# Reading a nanobody's interface with a Kurthia DUF2922 protein

The target, a DUF2922 domain-containing protein from Kurthia (possibly one domain of it): MSKVLKMTFNLLPKGTFVVAVDGVKADVTETEVRTVMESIKASGVFKPKAGEIDSIASAEIVEQTTTPVIA

The starting binder, a 121-residue nanobody: EVKLVESGGGLVQPGGSLRLSCAASGRILSGSFIGWYRQTPGKQRDLVAGISPSGIIIYGDSVKGRFTISRDNTKNTVYLQMNSLKPEDTAVYYCAARQIDDSTGEPYKYWGQGTQVTVSS

The two are predicted to dock like this:
């Protein structure tokens, strides 16, 4: 499991909220990610304590690799 | 032409399991975010779980760890496996698809007719 999709939303009155999804395929597209983020925003499925989801801020794929120095 | 048909609802005791199916016609699954929503009387439909064409999966906090959504493109079907059911899960469950219009690029949404799930002792 090497790729994580981080979807960041702006909150009202301020702040951000991140939804992270593991196991994202390399062929995920901007259109697909926007569709997911709009569905999250419209549905209210997440209720952040810091505020209400207002708008899409960003989305990124994060990949982390660990190289051992001492095994 | 796009049609969604839900099945698998019913009456179950707390702690029990049900598997909902959403059968889609046409090519809806290849381009659509498919969500299971639930609605109790007097409330809006809430997204419970959703799955994208590439397998991006979203769960609501109240069902995370208990429900599993999956997609079988060979059968044009999305499933919701509901385990450890609680009375608070009682609702009409709707399958919905958000699909991009190829000519305009704008998303649009289709709903099934719903299937009742009742969790009661």
């Amino acid at each position: 499991m090497s790729k994580v999709l981080k979807m960041t939303f702006n909150l009202l009155p301020k702040g951000t909220f991140v939804v992270a999804v593991d196991g994202v395929k390399a062929d995920v597209t901007e259109t697909e990610v926007r569709t997911v983020m709009e569905s999250i925003k419209a549905s209210g499925v997440f209720k952040p304590k810091a505020g209400e989801i207002d708008s899409i801020a960003s989305a990124e794929i994060v990949e982390q690799t660990t190289t051992p120095v001492i095994a | 032409e796009v049609k969604l048909v839900e099945s698998g609802g019913g009456l179950v005791q707390p702690g029990g399991s049900l598997r909902l199916s959403c059968a889609a016609s046409g090519r809806i699954l290849s381009g659509s975010f498919i969500g299971w929503y639930r609605q109790t009387p007097g409330k809006q439909r809430d997204l419970v779980a959703g799955i994208s064409p590439s397998g991006i999966i979203i769960y609501g906090d109240s069902v995370k760890g208990r429900f599993t959504i999956s997609r079988d493109n060979t059968k044009n079907t999305v499933y919701l496996q509901m385990n450890s059911l609680k009375p608070e899960d009682t609702a009409v469950y709707y399958c919905a698809a958000r699909q991009i219009d190829d000519s305009t690029g704008e998303p649009y949404k289709y709903w099934g007719q719903g299937t009742q799930v009742t969790v009661s002792s």

The target site centres on a helix running from Thr31 to Ser43, where polar Glu32, Thr35, Glu38 and Ser39 lie among nonpolar Val36 and Ile40. Nearby strands add Leu5 and Val21, and a loop adds Val45 and Phe46.

Every structure and binding outcome here is computed, and none comes from a measurement. Residues are numbered sequentially along each chain, not by an antibody scheme. All mutations are in the binder, and each mutant is built on and compared with the best design so far.

## I56L

Problem: Does I56L improve predicted binding to the target?

Solution: No, it makes it worse. In CDR2, Ile56 nestles among target Leu5, Val21, Val28, Glu32 and Val36. With leucine, the binder cannot be placed reliably. Leucine is similarly hydrophobic but branches farther from the backbone, so shape seems to matter here.

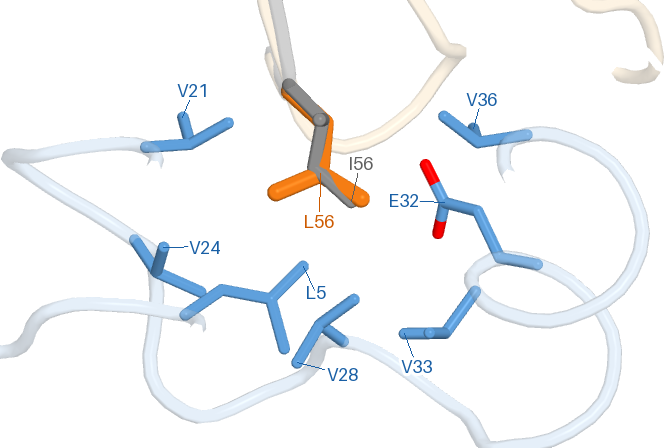
I56L near target Leu5, Val21 and Val36, with the old side chain gray, the new one orange and target residues blue. Dashes in these pictures mark polar contacts in a single prediction; the description keeps to bonds found in a majority of the models.

## G55Y, I56F and I100Q

Problem: Are G55Y, I56F and I100Q likely to strengthen binding?

Solution: No, they are predicted to weaken it greatly. Binder Gly55 only grazes target Glu32, while Ile100 in CDR3 rests on target Thr31. The mutant has no dependable binding mode. Two new rings may crowd CDR2, but no single mutation can be blamed.

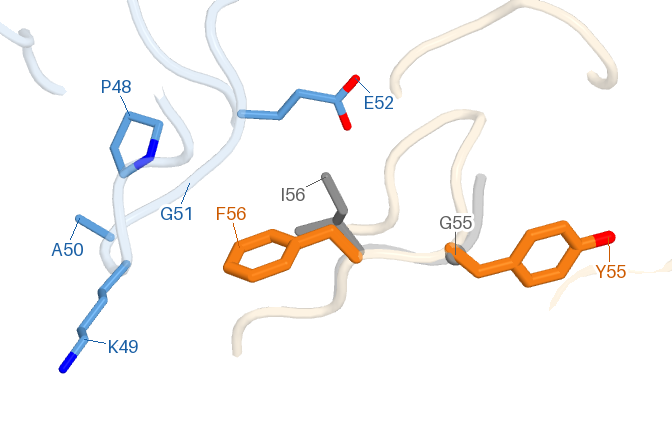
I56F and G55Y near target Pro48, Lys49 and Glu52, with the old binder laid onto the new pose.

## S52M

Problem: With S52M, is modelled binding tightened or loosened?

Solution: Much loosened, by the look of it. Ser52 in CDR2 lies against target Glu32 and hydrogen-bonds to it. Methionine is longer and lacks the hydroxyl, which may explain why the mutant's placement is uncertain.

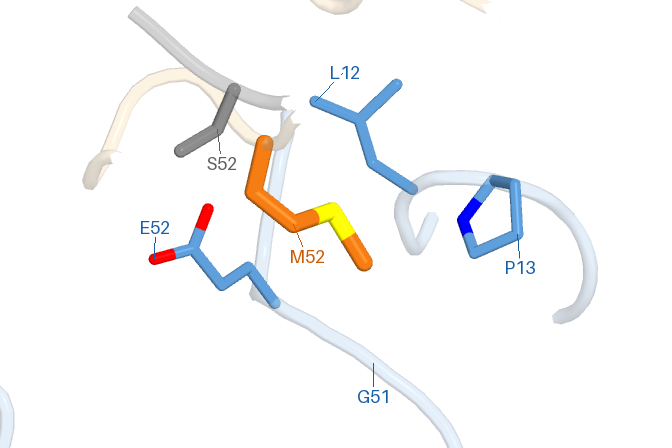
S52M near target Leu12, Pro13 and Glu52, with the old binder overlaid on the new pose.

## P53K, I57W and I58Y

Problem: Do P53K, I57W and I58Y disrupt the binder's predicted association with the target?

Solution: Yes, severely. Binder Pro53 leans on target Glu32, Ile57 brushes target Val21, and Ile58 covers target Val36, Ile40 and Phe46. No convincing complex emerges once all three grow larger. Tyrosine may fit that nonpolar patch poorly, though its effect is not isolated.

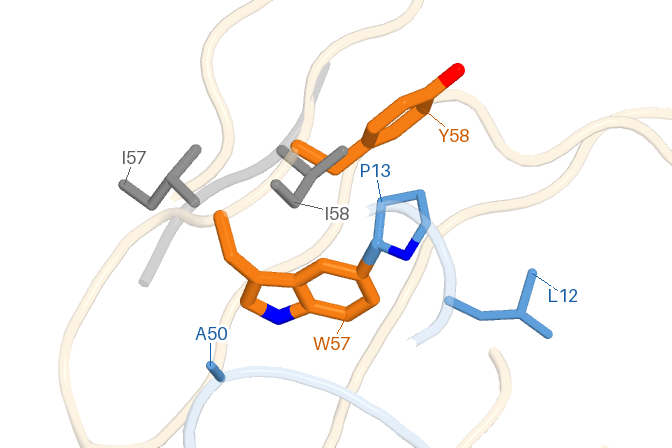
I58Y and I57W near target Leu12, Pro13 and Ala50, with the old binder overlaid on the new pose.

## G31S, R98D and P107R

Problem: Is the effect of G31S, R98D and P107R on predicted affinity positive, negative, or null?

Solution: Strongly positive, and all three are carried forward. In CDR3, Asp98 keeps the hydrogen bond that arginine makes to target Ser39 but gives up contact with target Thr35. Arg107 reaches target Glu38, whereas proline has no steady partner. Binder position 31, in CDR1, makes no lasting contact either way.

Elsewhere, binder Ile100 gains target Arg34, Asp102 hydrogen-bonds to target Thr31, and Ile56 loses target Val28. Moving a positive charge toward the acidic Glu38 plausibly helps, but the credit belongs to the set.

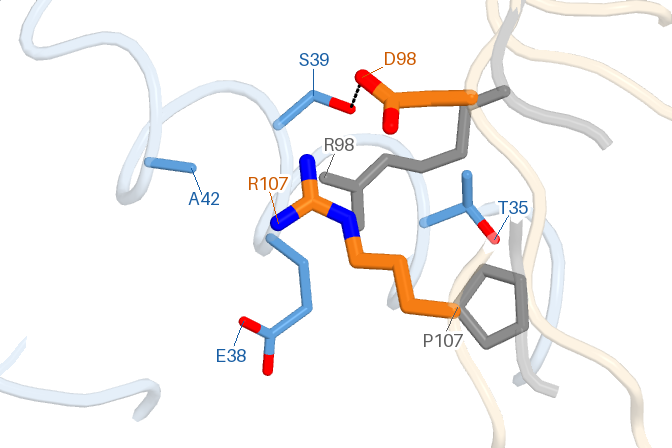
R98D and P107R beside target Thr35, Glu38 and Ser39.

## I56L, I100Y and D102Y

Problem: True or false: relative to the best design so far, I56L, I100Y and D102Y would favor binding.

Solution: False; they are predicted to disfavor it heavily. Beforehand, binder Ile100 lies along target Arg34, Thr35 and Glu38, and Asp102 bonds to target Thr31. Afterward, no contacts can be trusted. I56L hurts the starting design on its own, so it probably contributes, and the bulky tyrosines may add to the cost.

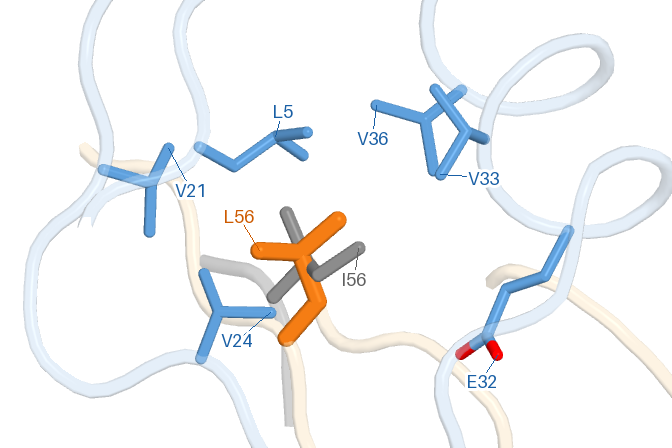
I56L among target Leu5, Val21, Glu32 and Val36.

## I56Y, D102M and R107N

Problem: Do I56Y, D102M and R107N improve computed binding?

Solution: No, they make it far worse. They replace the binder residues touching the target's Leu5 and Val21 patch, Thr31 and Glu38, respectively, and the binder finds no clear position. A large polar ring at 56 and the lost charge at 107 are both plausible causes.

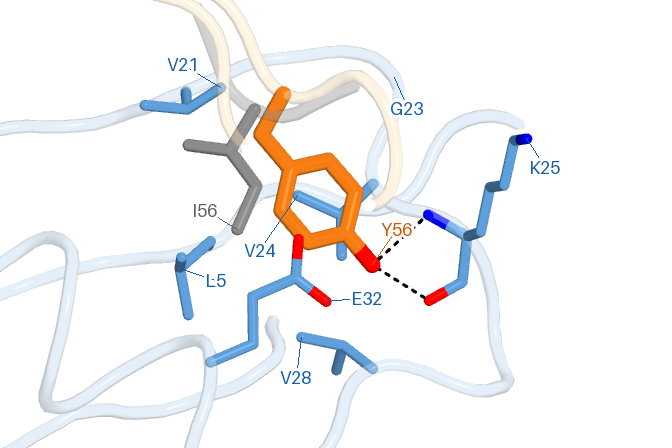
I56Y among target Leu5, Val21, Lys25 and Glu32.

## S54N

Problem: Is S54N likely to strengthen binding?

Solution: No, it is expected to weaken it considerably. Ser54 in CDR2 holds target Glu32 through backbone and side-chain hydrogen bonds. Asparagine keeps both and adds packing against target Lys25 and Glu32. The contacts do not explain the loss: touching more of the target is no guarantee of a better design.

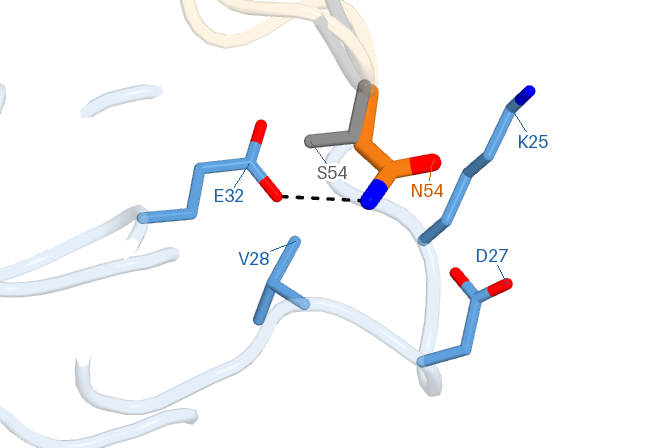
S54N beside target Lys25 and Glu32.

## D98E

Problem: With D98E, is predicted binding tightened or loosened?

Solution: Loosened, and by a lot. Binder Glu98 hydrogen-bonds to target Ser39 just as aspartate does, and Ile56 regains target Val28. The charge is unchanged and the contacts show no clear cause, though the longer side chain may fit less comfortably.

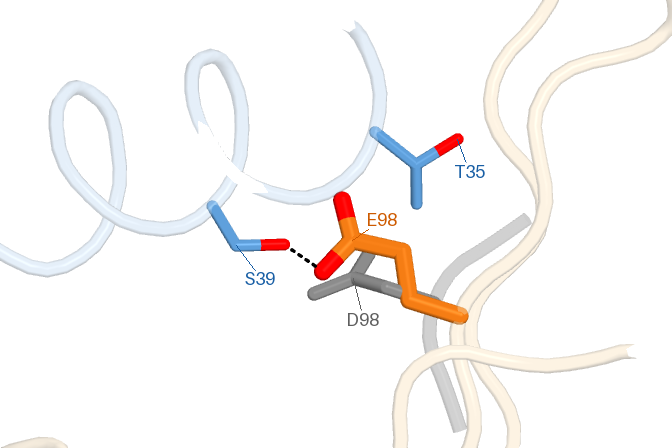
D98E beside target Thr35 and Ser39.

## P53R

Problem: Does P53R disrupt the modelled association?

Solution: No, association is promoted, and Arg53 joins the best design so far. Proline only rests against target Glu32, whereas arginine forms a backbone hydrogen bond to it. Binder Ser31 also gains contact with target Thr31 and a backbone hydrogen bond to target Thr35. Proline has no backbone NH to donate, so its removal may matter more than the added charge.

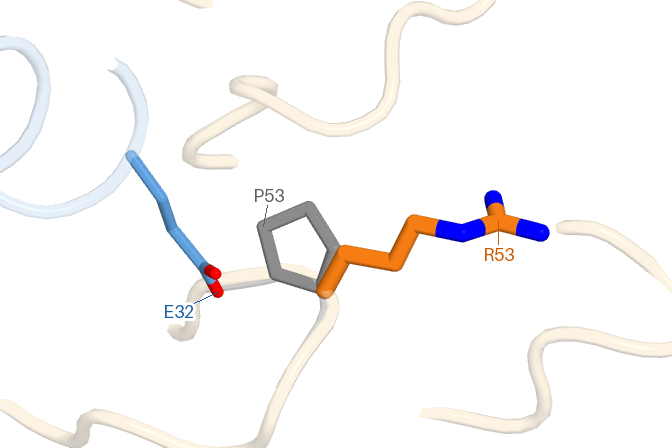
P53R beside target Glu32.

## S31K, R53L and D102G

Problem: Is the effect of S31K, R53L and D102G on computed affinity positive, negative, or null?

Solution: Negative. Binder Leu53 preserves the backbone bond to target Glu32, but Lys31 loses serine's hold on target Thr31 and Thr35. Binder Gly102 loses the hydrogen bond to Thr31, and Ile100 trades that threonine for target Glu38. A thinner interface at this end of the helix is a likely explanation.

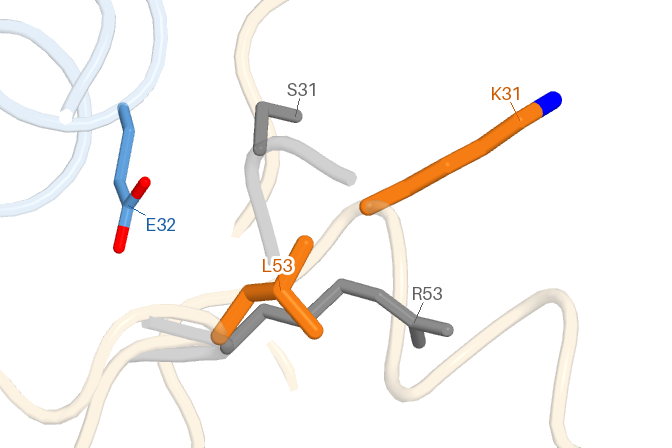
S31K and R53L near target Glu32, with the old binder overlaid on the new pose.

## S30I, F33Y and S52N

Problem: True or false: relative to the best design so far, S30I, F33Y and S52N would favor binding.

Solution: False; predicted binding falls sharply. In CDR1, Ser30 hardly reaches target Glu32, while Phe33 presses on target Val36 and Ser39. The mutant yields no reliable complex. An added hydroxyl at 33, or the loss of the small Ser52 beside target Glu32, could be responsible.

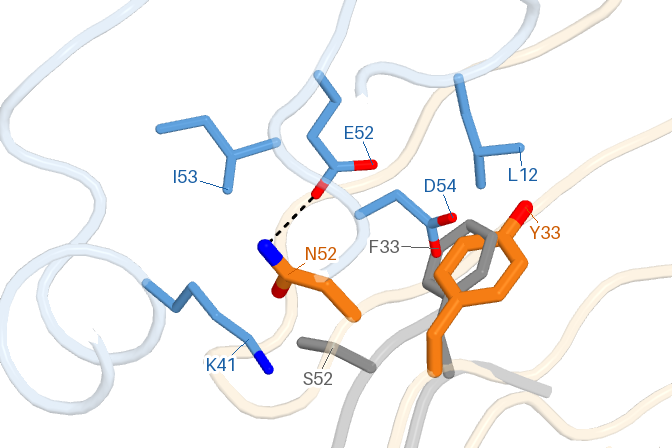
F33Y and S52N near target Leu12, Lys41 and Glu52, with the old binder overlaid on the new pose.

## D98K, Q99S and D102V

Problem: Do D98K, Q99S and D102V improve predicted binding?

Solution: No, they make it much worse. Binder Asp98 and Asp102 hydrogen-bond to target Ser39 and Thr31, while Gln99 skims target Thr35. With all three replaced, the binder's position is unresolved. Reversing the charge at 98 might unsettle a loop that now also carries Arg107.

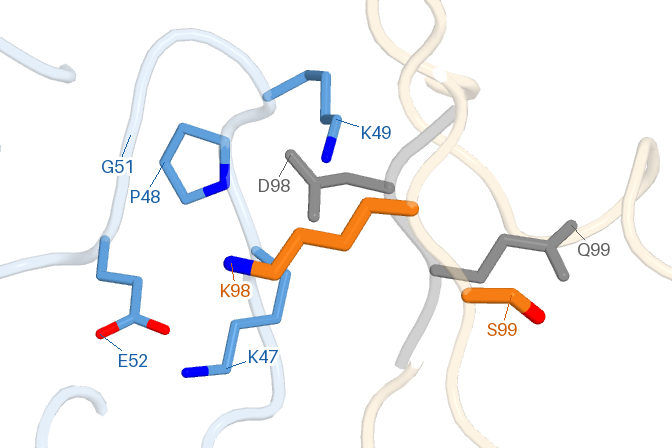
D98K and Q99S near target Lys47, Lys49 and Glu52, with the old binder overlaid on the new pose.

## S31Y, D98S and R107Y

Problem: Are S31Y, D98S and R107Y likely to strengthen binding?

Solution: No, the prediction is far weaker binding. Binder Ser98 still bonds to target Ser39, and Tyr107 bonds to it too while touching target Glu38, though without a complementary charge. Binder Tyr31 loses serine's contacts as its neighbour Ser32 picks up target Thr35. Framework Leu47 leaves target Ser43, and Ile56 leaves target Val36. These losses may outweigh the gains.

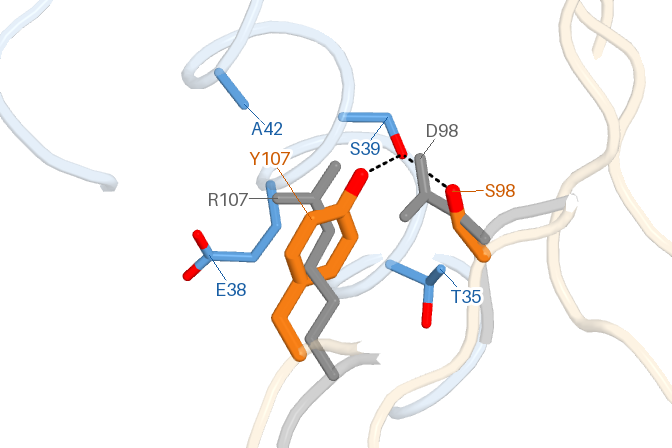
R107Y and D98S beside target Thr35, Glu38 and Ser39.

## R53G, D102Q and R107K

Problem: With R53G, D102Q and R107K, is modelled binding tightened or loosened?

Solution: Tightened, by the look of it, and all three are kept. Binder Lys107 adds a salt bridge to the contact that arginine makes with target Glu38. Gly53 keeps the backbone bond to target Glu32 without any side chain.

Binder Gln102 only grazes target Thr31, Ile100 leaves it, and Ser31 exchanges its bond to target Thr35 for contact with Glu32. The salt bridge may more than repay these losses, although R107K is not tested alone.

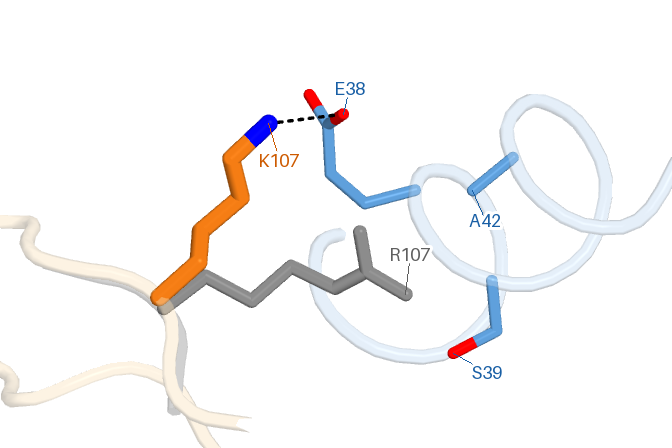
R107K beside target Glu38, Ser39 and Ala42.

## I58M

Problem: Does I58M disrupt the predicted association?

Solution: Yes, badly. Binder Met58 retains target Ile40 and Phe46 and reaches target Met7 and Val19, but loses Val36. Binder Ile56 also slips off target Leu5. Compact, branched isoleucine seems to seat CDR2 better than a long, flexible chain.

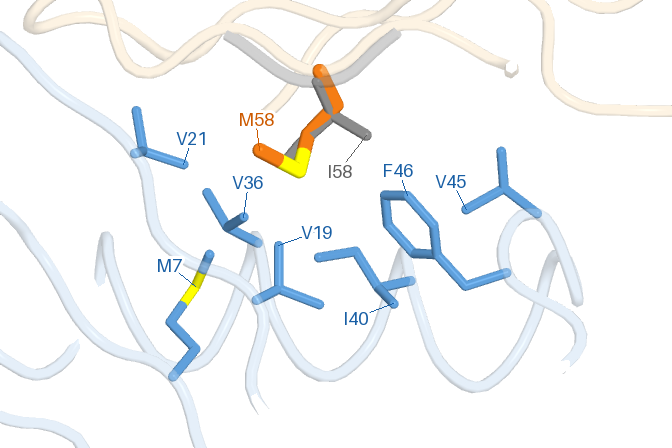
I58M among target Met7, Val19, Val36, Ile40 and Phe46.

## G53H

Problem: Is the effect of G53H on predicted affinity positive, negative, or null?

Solution: About null, so Gly53 stays. Histidine makes the same backbone bond to target Glu32. Binder Ser31 swaps target Glu32 for Thr35, and Ile100 regains target Thr31. This supports the idea that position 53 works mainly through its backbone.

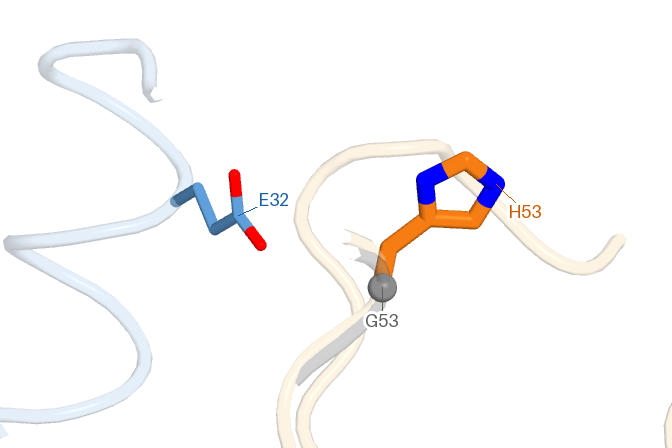
G53H beside target Glu32.

## The overall best design

The top-ranked variant carries G31S, P53G, R98D, D102Q and P107K. Its interface is confidently modelled, and it is predicted to bind far better than the start.

Its sequence: EVKLVESGGGLVQPGGSLRLSCAASGRILSSSFIGWYRQTPGKQRDLVAGISGSGIIIYGDSVKGRFTISRDNTKNTVYLQMNSLKPEDTAVYYCAADQIDQSTGEKYKYWGQGTQVTVSS

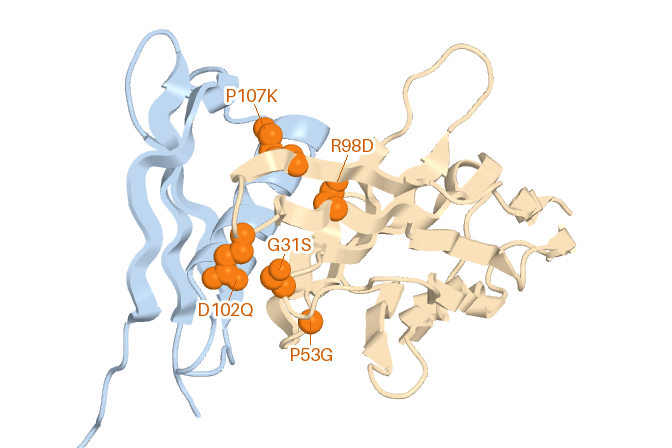
The final complex, with the target pale blue, the binder pale orange and side chains that differ from the start as orange spheres.

## What this target wants

The predictions favor a CDR2 that surrounds target Glu32 with hydrogen-bond donors: small serines at binder positions 52 and 54, and a free backbone NH at 53. Beside these, they favor isoleucines at 56 and 58 over the target's nonpolar Leu5, Val21, Val36, Ile40 and Phe46. Binder Phe33 and Leu47 extend the packing, though neither is varied alone.

In CDR3, the favored combination is a short aspartate at 98 for target Ser39, isoleucine at 100 against the helix, and a positive residue at 107 facing target Glu38, with lysine forming a salt bridge. The evidence for 100 and 107 comes only from combined mutations.

The predictions argue against proline at 53, longer side chains at 52, 54 or 98, and reshaping either CDR2 isoleucine. Even conservative swaps such as I56L, D98E and I58M cost predicted binding.